# Designing a minibinder for a protein acetyllysine N-acetyltransferase

The target is a protein acetyllysine N-acetyltransferase from Gammaproteobacteria.

Target sequence: MTHPDNRRLIIFTGAGISAESGVPTFRTGPDGLWHNHRIEDVCNIDTFEQNYDLVHEFYNARRTALQGVNPNPAHQAIADLQQQHGERVRLMTTNVDDLHERAGSPVVEHIHGNLLELVNLAEGEIQPIGYEAFDHAAHPPHFKPNVVFFGEVAPVYRDLFELMNSLSSDDLVLVVGSSESVVQFCLQAYQGSGGEAIILYVDPTETCPYDRMLGAGFKPYTEHFRMGAVEALSQGSDVRAWVEEWLQG

Starting binder: MKLELKFQGKKLSLDIDKLKASDVNYKYFKFFADVTKEERRKHADEMFEFFKKVMVSAYNLAKSKGEI

Predicted complex (target, then binder):
């Protein structure tokens, strides 16, 4: 049924691939606070105006820290596949860093936005800022980090929905470094394809993220490779070999 | 806070304040488990509105609990 030219590779990446490059995690401590502030206070659209300075302090710290990290071999492998196979390889990510782009990925769809961009709310325009801290005190207070906040609807959700519902037996879905706790790529791909797509889950977690809810025996993926992205996409790995064979037919 | 879905005479109502983000996604999956690909395409706009509600709810829950 599958013709080699019709085959797609659909890649979804999460925080795990970025963590392997050393991207700092700005998570809350045991008390639910980030540097004595609730996460809700730094990424909530309803309180953005009241927390304007704090929001920019938070995102400036994250943005400038990206300058000190580099893409890893998994980013490079994905970029190489996209460059070799063109539109047959599609990449969507929940990550807000630029590591896929820096590795040479020609098209990266950011589900939750881009840390290196600001939205000028007065003009409705996206403005690149690179790795610089934004001097928010020197500008009118209508610049927002281009990252999806609590209370916002991500523009890319329509594209994600349409991709998931387009999946078929002509598709191999590779989910890499996702906790599957927020965007459940495996479950959505399984449902959208009617169980027909091949779904490879790459994450070092020992347990299936779906065990608690789906009960014994049901997994919304073909196979779980309990390893990190760099290992899984290295030359000679089973995952890398599967993906390359899939795209060549 | 409540998430309510209604489709073809079926109703799902969730008190999402008591759930994890993954639970919201799972309840959505189960609610639509018997809907075929053809039915999803036939009702694509309505299905997207449900998808959007679930995605926003799960994302907000995860952020409020420091999971992302």
């Amino acid at each position: 049924m599958t013709h080699p030219d019709n085959r797609r590779l659909i890649i979804f990446t999460g925080a795990g691939i970025s963590a392997e490059s050393g991207v700092p995690t700005f998570r809350t401590g045991p008390d639910g606070l980030w540097h004595n502030h609730r996460i809700e206070d730094v990424c909530n659209i309803d309180t953005f105006e009241q927390n304007y300075d704090l929001v920019h302090e938070f995102y400036n710290a994250r943005r400038t820290a990206l300058q000190g990290v580099n893409p890893n071999p998994a980013h490079q492998a994905i970029a190489d596949l996209q460059q070799q196979h063109g539109e047959r390889v599609r990449l969507m990510t929940t990550n807000v860093d630029d590591l896929h782009e820096r590795a040479g990925s020609p098209v990266v769809e950011h589900i939750h936005g881009n840390l290196l961009e600001l939205v000028n709310l007065a003009e409705g325009e996206i403005q690149p800022i690179g790795y610089e801290a934004f001097d928010h005190a020197a500008h009118p207070p209508h610049f927002k980090p281009n990252v999806v906040f609590f209370g916002e609807v991500a523009p890319v959700y329509r594209d994600l929905f349409e991709l998931m519902n387009s999946l078929s037996s002509d598709d191999l879905v590779l989910v890499v470094g996702s906790s599957e706790s927020v965007v459940q790529f495996c479950l959505q791909a399984y449902q959208g394809s009617g169980g027909e797509a091949i779904i490879l889950y790459v994450d070092p977690t020992e347990t299936c993220p779906y065990d608690r809810m789906l009960g014994a025996g049901f997994k919304p993926y073909t196979e779980h490779f309990r390893m990190g992205a760099v290992e899984a996409l290295s030359q000679g790995s089973d995952v890398r070999a599967w993906v390359e064979e899939w795209l060549q037919g | 806070m409540k998430l309510e879905l209604k489709f073809q005479g079926k109703k799902l109502s969730l008190d999402i304040d008591k759930l994890k983000a993954s639970d919201v996604n799972y309840k959505y999956f189960k609610f639509f488990a018997d809907v075929t690909k053809e039915e999803r395409r036939k009702h694509a706009d309505e299905m997207f509105e449900f998808f959007k509600k679930v995605m926003v709810s799960a994302y907000n829950l995860a952020k409020s609990k420091g999971e992302i």

Every structure and binding outcome here is a computed prediction, with no measurement behind it.

1. Does F29K make this binder stickier to the target? Result: No, it is predicted to be far less sticky. Phe29, in the binder's first helix, nestles among target Leu187, Tyr190, Gln191, Leu214 and Phe218. The mutant cannot be placed reliably, probably because a charged lysine suits this largely nonpolar patch poorly. The starting binder remains the working design.

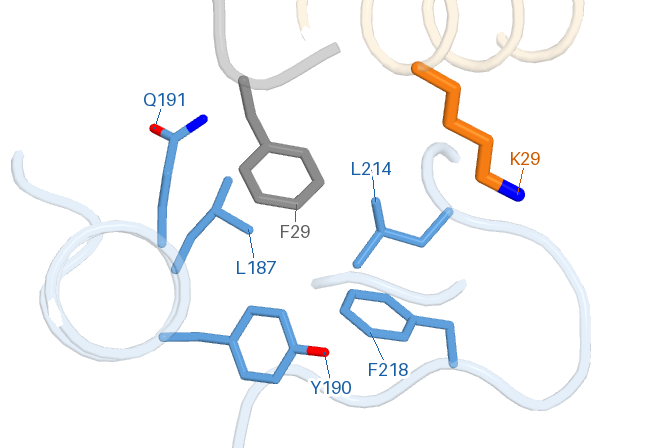
F29K overlaid on the earlier pose near target Leu187, Tyr190 and Phe218, with the old side chain gray, the new one orange and target residues blue. Throughout, dashed lines are the polar contacts of just the one model drawn; only those that persist from model to model count as bonds in the text.

2. Should R40N go into the affinity-maturation round? Result: No; it seems to undermine predicted binding severely. From the binder's second helix, Arg40 hydrogen-bonds to target Asn165 and the backbone of Gln191 and Gly192. Asparagine is likely too short to span these partners, and the mutant's binding position is uncertain.

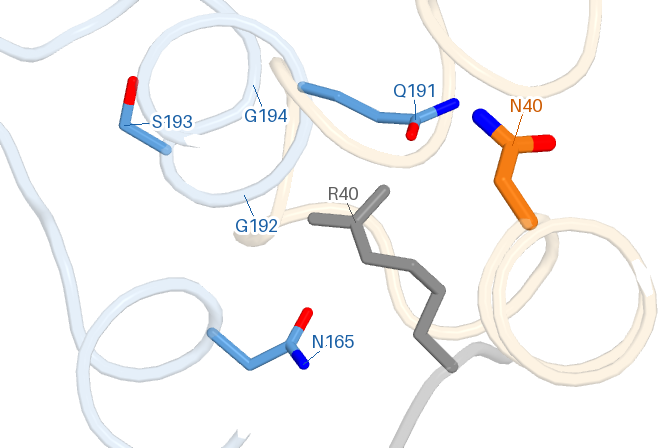
R40N overlaid on the earlier pose, with target Asn165, Gln191 and Gly192.

3. Does the Y26N/F48Y mutant gain or lose affinity? Result: Neither; predicted affinity is about the same. In the first helix, Asn26 still touches target Met213 but loses tyrosine's backbone hydrogen bond there and its contact with Leu214. In the second, Tyr48 keeps phenylalanine's contacts with target Tyr157, Arg158 and Phe161 and adds a hydrogen bond to the Arg158 backbone. The effects may cancel, and neither change is kept.

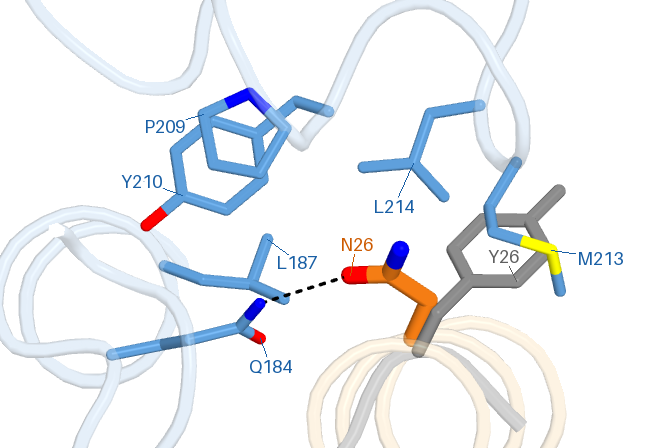
Y26N with target Met213 and Leu214.

4. Does S22V reduce the binder's affinity? Result: Yes, predicted affinity falls sharply. Ser22, in the first helix, lies against target Ser181, and their backbones share a hydrogen bond. No dependable complex emerges with valine, whose branched side chain may obstruct this close approach.

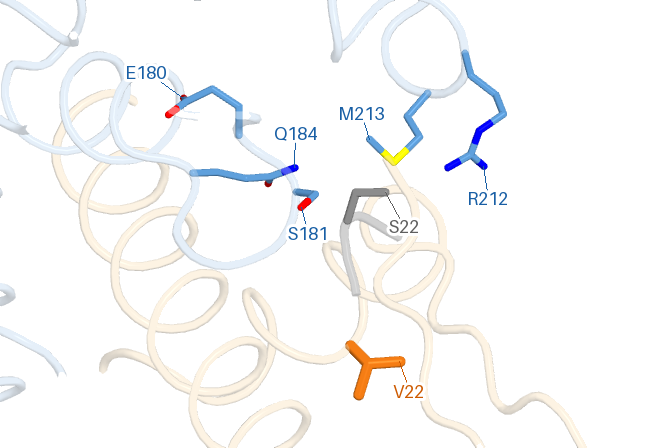
S22V overlaid on the earlier pose, with target Glu180, Ser181 and Gln184.

5. Would A33M be worth keeping for binding purposes? Result: Not especially; predicted binding barely changes. Ala33, in a binder loop, only grazes target Gln191, and the longer methionine finds no lasting partner. Binder Ser22 and Phe29 lose some contact with the target, apparently at little cost.

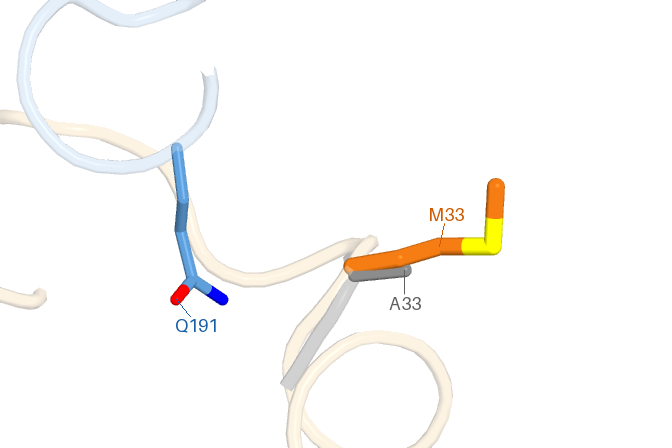
A33M with target Gln191.

6. What is the predicted effect of D45Y/Y59E on binding? Result: Strongly negative. In the binder's second helix, Asp45 forms a salt bridge with target Arg158, while Tyr59 rests against target His112, Val148 and Val182 and hydrogen-bonds to the Val148 backbone. The mutant has no reliable placement. Removing the charge pair or swapping the ring for an acid could each be responsible.

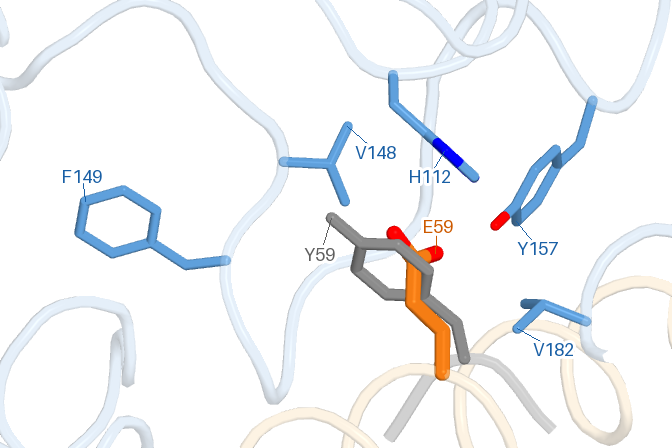
Y59E overlaid on the earlier pose, with target His112, Val148 and Val182.

7. Does S22T make the binder stickier? Result: No, far less sticky in the prediction. Threonine retains a hydroxyl, yet the modelled complex is again unreliable. Like valine, it branches beside the backbone, suggesting that the close fit against target Ser181 leaves no room for branching.

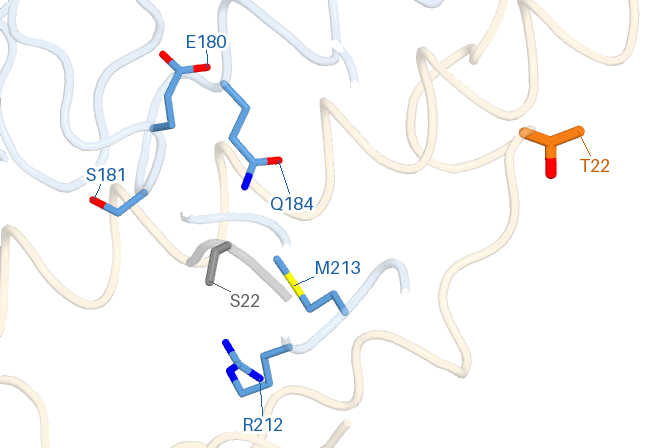
S22T overlaid on the earlier pose, with target Glu180, Ser181 and Gln184.

8. Should K37M go into the affinity-maturation round? Result: Optional; predicted binding seems unaffected. Lys37, in the binder's second helix, hydrogen-bonds to the backbone of target Leu167 and touches Ser193. Methionine lies against target Gly192 and Gly194 instead, and binder Arg40 loses its bond to Asn165. The new packing may offset the lost bonds, but the working design retains lysine.

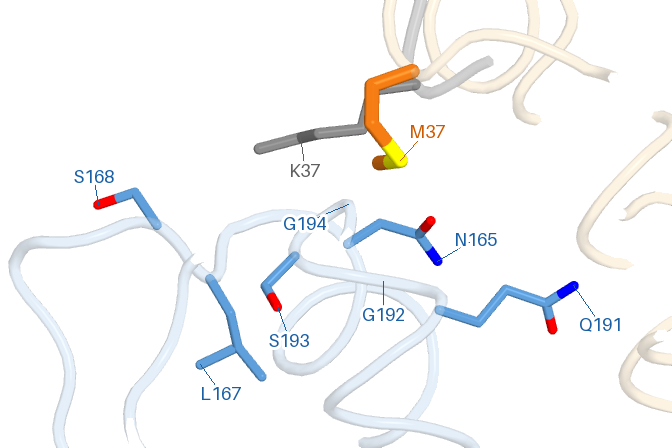
K37M with target Leu167, Gly192, Ser193 and Gly194.

9. Does the Y26G/N60D mutant gain or lose affinity? Result: It loses a great deal of predicted affinity. Glycine removes the side chain that meets target Met213 and Leu214 and may loosen the binder's first helix. Aspartate adds charge in the second helix, where Asn60 touches target Phe150 and bonds to the Gly151 backbone. The mutant's position is unresolved, and this pair alone cannot show which change is responsible.

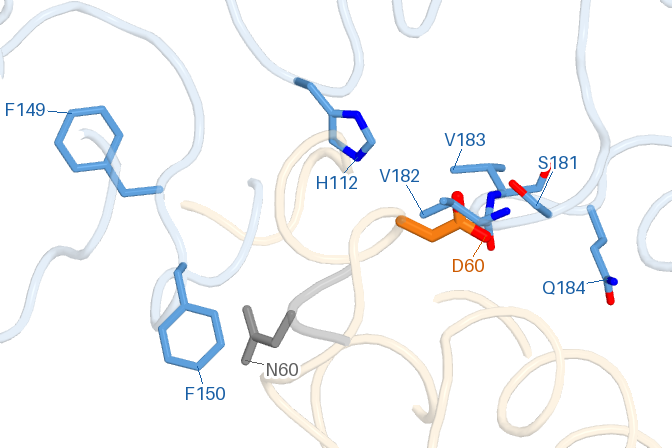
N60D overlaid on the earlier pose, with target Phe149 and Phe150.

10. Does K20M/M55L reduce affinity? Result: Yes, predicted affinity drops steeply. Lys20, in a binder loop, has no persistent partner, whereas Met55 in the second helix fits against target Tyr157 and Val183. No trustworthy complex is found. Branched leucine may fit worse than flexible methionine, though K20M could also contribute.

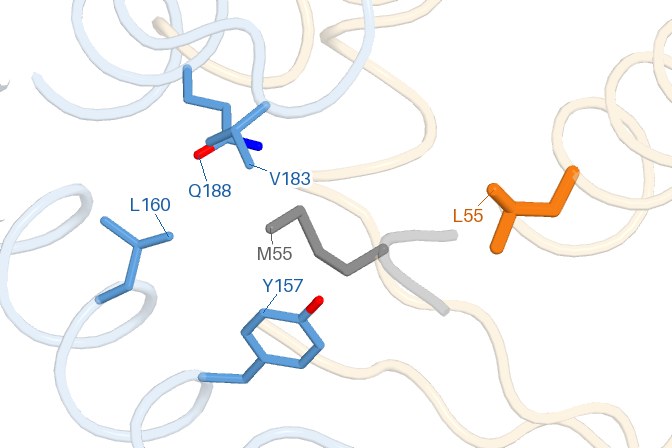
M55L overlaid on the earlier pose, with target Tyr157 and Val183.

11. Would A44T be worth keeping? Result: No, predicted binding declines greatly. Ala44, in the binder's second helix, brushes target Phe161, and threonine brushes both Phe161 and Arg158. These faint contacts do not explain the loss, although threonine is generally less comfortable in a helix.

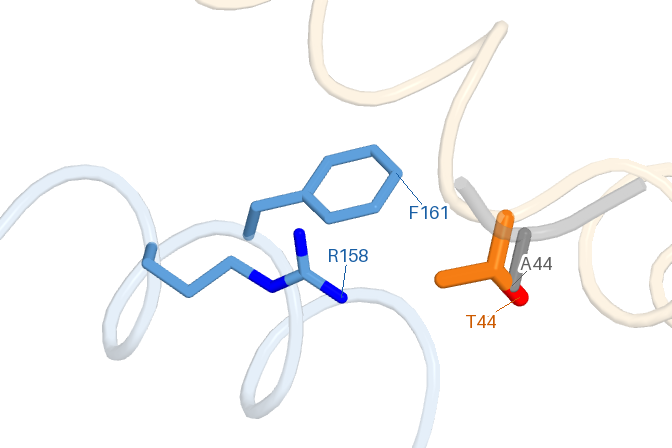
A44T with target Arg158 and Phe161.

12. What is the predicted effect of Y26Q on binding? Result: Positive. Gln26 preserves tyrosine's contacts with target Met213 and Leu214, including the Met213 backbone hydrogen bond, and adds a bond to the Pro209 backbone and contact with Tyr210. Binder Lys27 now touches Met213, while Lys30 bonds to its backbone and meets Leu214. Glutamine's flexible amide seems to reach parts of this target loop that tyrosine and the shorter asparagine miss. Y26Q enters the working design.

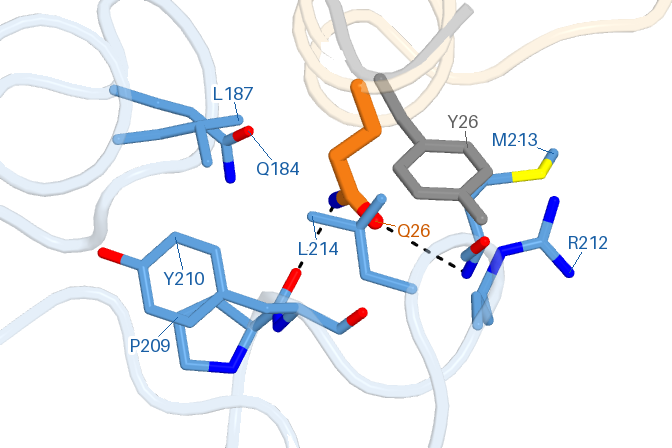
Y26Q with target Pro209, Tyr210, Met213 and Leu214.

13. Does D45E/M47Y make the binder stickier? Result: No, it is predicted to be less sticky. In the second helix, Glu45 keeps the salt bridge to target Arg158, and Tyr47 meets target Phe161 as methionine does. However, binder Gln26 loses its hydrogen bond to Met213, and binder Phe29 and Phe32 lose their backbone bonds to Gln191. The larger side chains may shift the first helix indirectly.

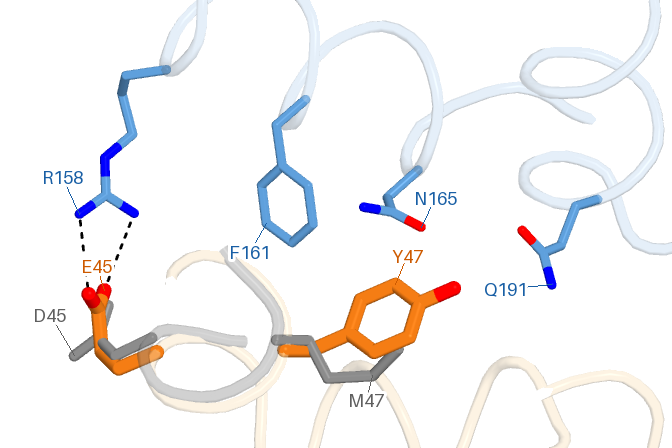
D45E/M47Y with target Arg158 and Phe161.

14. Should N60D/K63L go into the affinity-maturation round? Result: Yes; it seems to boost predicted binding. Asp60 retains asparagine's contact with target Phe150 and its bond to the Gly151 backbone. Further along the second helix, Lys63 touches only Phe150, whereas Leu63 also reaches target Ile39 and Glu40. Binder Ala21 gains contact with Val182 and Asn25 gains bonds to Ser181 and Gln188, while Ser22 and Met55 lose some packing. Leucine plausibly suits the nonpolar isoleucine and phenylalanine, but neither change is tested alone. Both join Y26Q in the working design. Aspartate's acceptance here points toward glycine as the problem in Y26G/N60D.

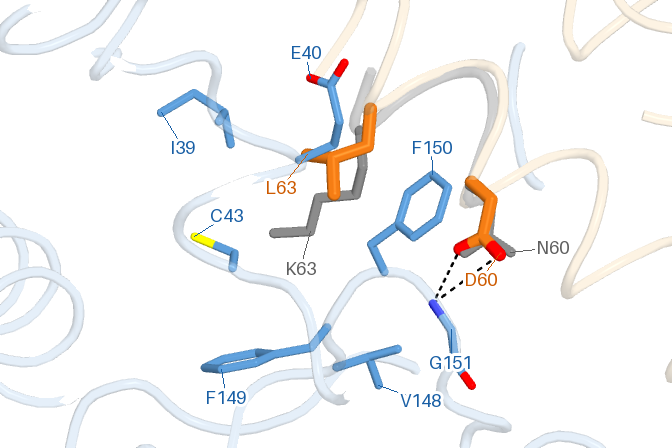
N60D/K63L with target Ile39, Glu40, Phe150 and Gly151.

15. Does the F32H mutant gain or lose affinity? Result: It loses heavily in predicted affinity, and its placement is uncertain. Phe32, in the binder's first helix, only skims target Gln191, so direct contact explains little. Its nonpolar ring may support the binder's own fold better than polar histidine can.

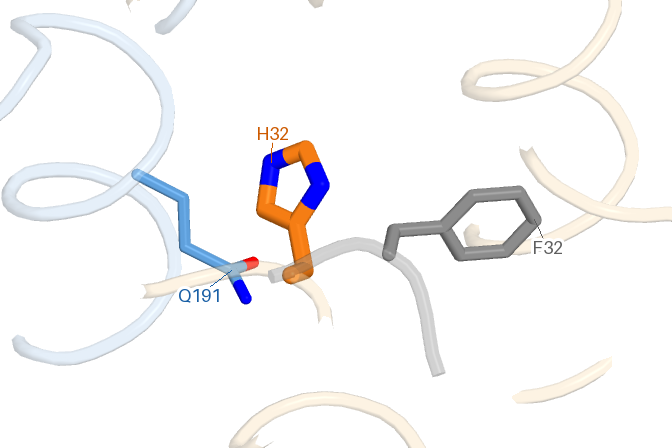
F32H overlaid on the earlier pose, with target Gln191.

16. Does D45E/M47Y reduce affinity now that the working design includes N60D/K63L? Result: Yes, predicted affinity decreases. The contacts with target Arg158 and Phe161 again survive, and binder Arg41 gains hydrogen bonds to the backbone of target Asn165 and Leu167. But binder Asp23 loses packing against Arg212, and Asn25 loses its bonds to Ser181 and Gln188. In both backgrounds, the cost appears to fall on the first helix.

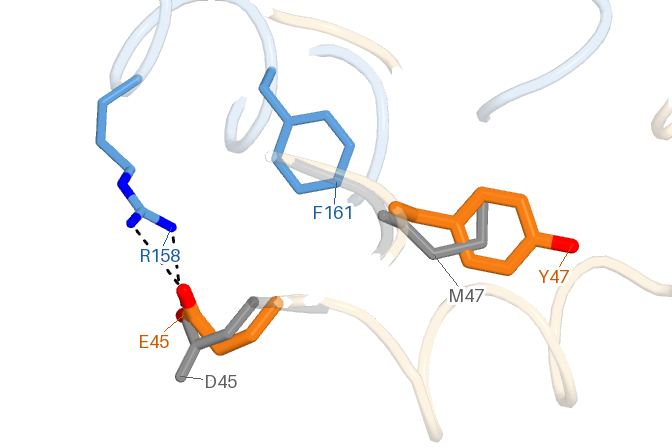
D45E/M47Y with target Arg158 and Phe161.

17. Would L63P be worth keeping? Result: No, predicted binding declines. Proline still touches target Phe150 but gives up Ile39 and Glu40. Binder Met55, Tyr59 and Ile68 pick up contacts, while Asp23 and Asn25 suffer the same losses as in the previous mutant. Proline probably lacks leucine's reach and may distort the second helix.

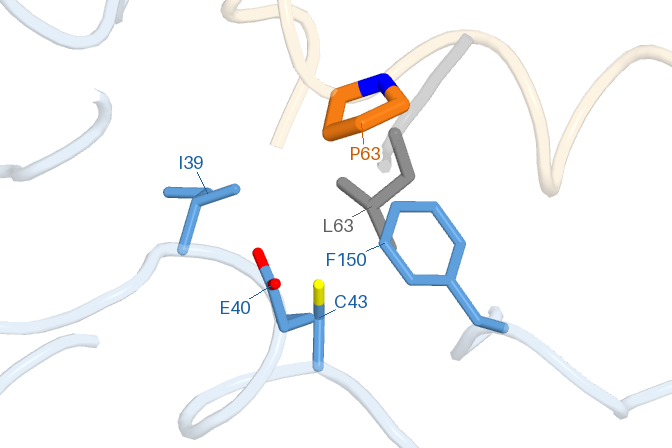
L63P with target Ile39, Glu40 and Phe150.

18. What is the predicted effect of F51W on binding? Result: Negative. Like Phe51, tryptophan in the second helix sits among target Tyr157, Leu160, Phe161 and Gln188, and it adds a hydrogen bond to Gln188. Binder Ser22 and Met55 gain contacts, but Ala21 and Asp23 lose packing and Asn25 loses its bond to Ser181. The larger ring may nudge the binder out of its best fit.

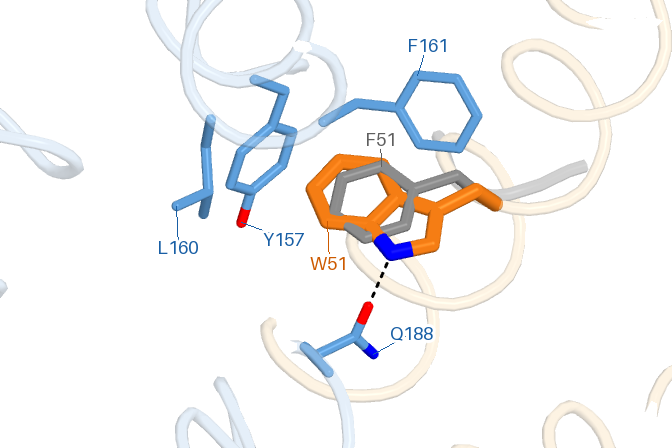
F51W with target Tyr157, Leu160, Phe161 and Gln188.

The best design carries Y26Q/N60D/K63L and is predicted to bind far better than the starting binder, with a confidently modelled interface.

Final binder: MKLELKFQGKKLSLDIDKLKASDVNQKYFKFFADVTKEERRKHADEMFEFFKKVMVSAYDLALSKGEI

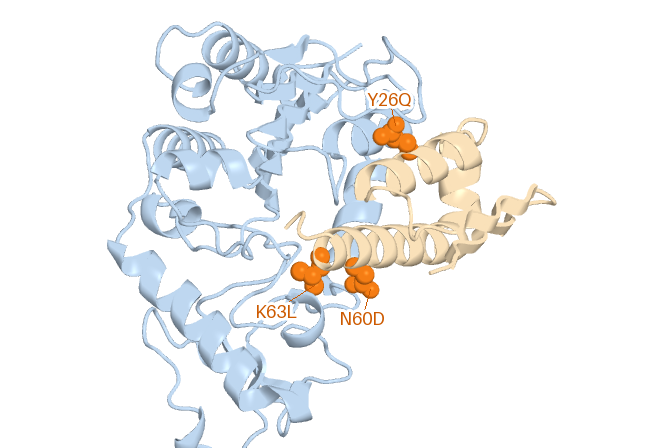
The whole final complex, with the target pale blue, the binder pale orange and the changed side chains as orange spheres.

For this target, the predictions favor nonpolar anchors on both binder helices: Phe29 near target Leu187, Tyr190 and Phe218, Phe51 near Tyr157 and Phe161, and Leu63 between Ile39 and Phe150. Phe48, Met55 and Tyr59 extend this surface, though none is tested alone.

They also favor polar side chains of suitable size: small, unbranched Ser22 against target Ser181, Gln26 reaching the backbone of Pro209 and Met213, long Arg40 near Gln191, and Asp45 opposite Arg158. Binder positions 33 and 37 tolerate methionine without gain.

The predictions argue against lysine at binder position 29, branching at 22, asparagine at 40, tryptophan at 51, proline at 63 and the D45E/M47Y pair. They also favor leaving Phe32 and Ala44 alone, although both make little contact with the target.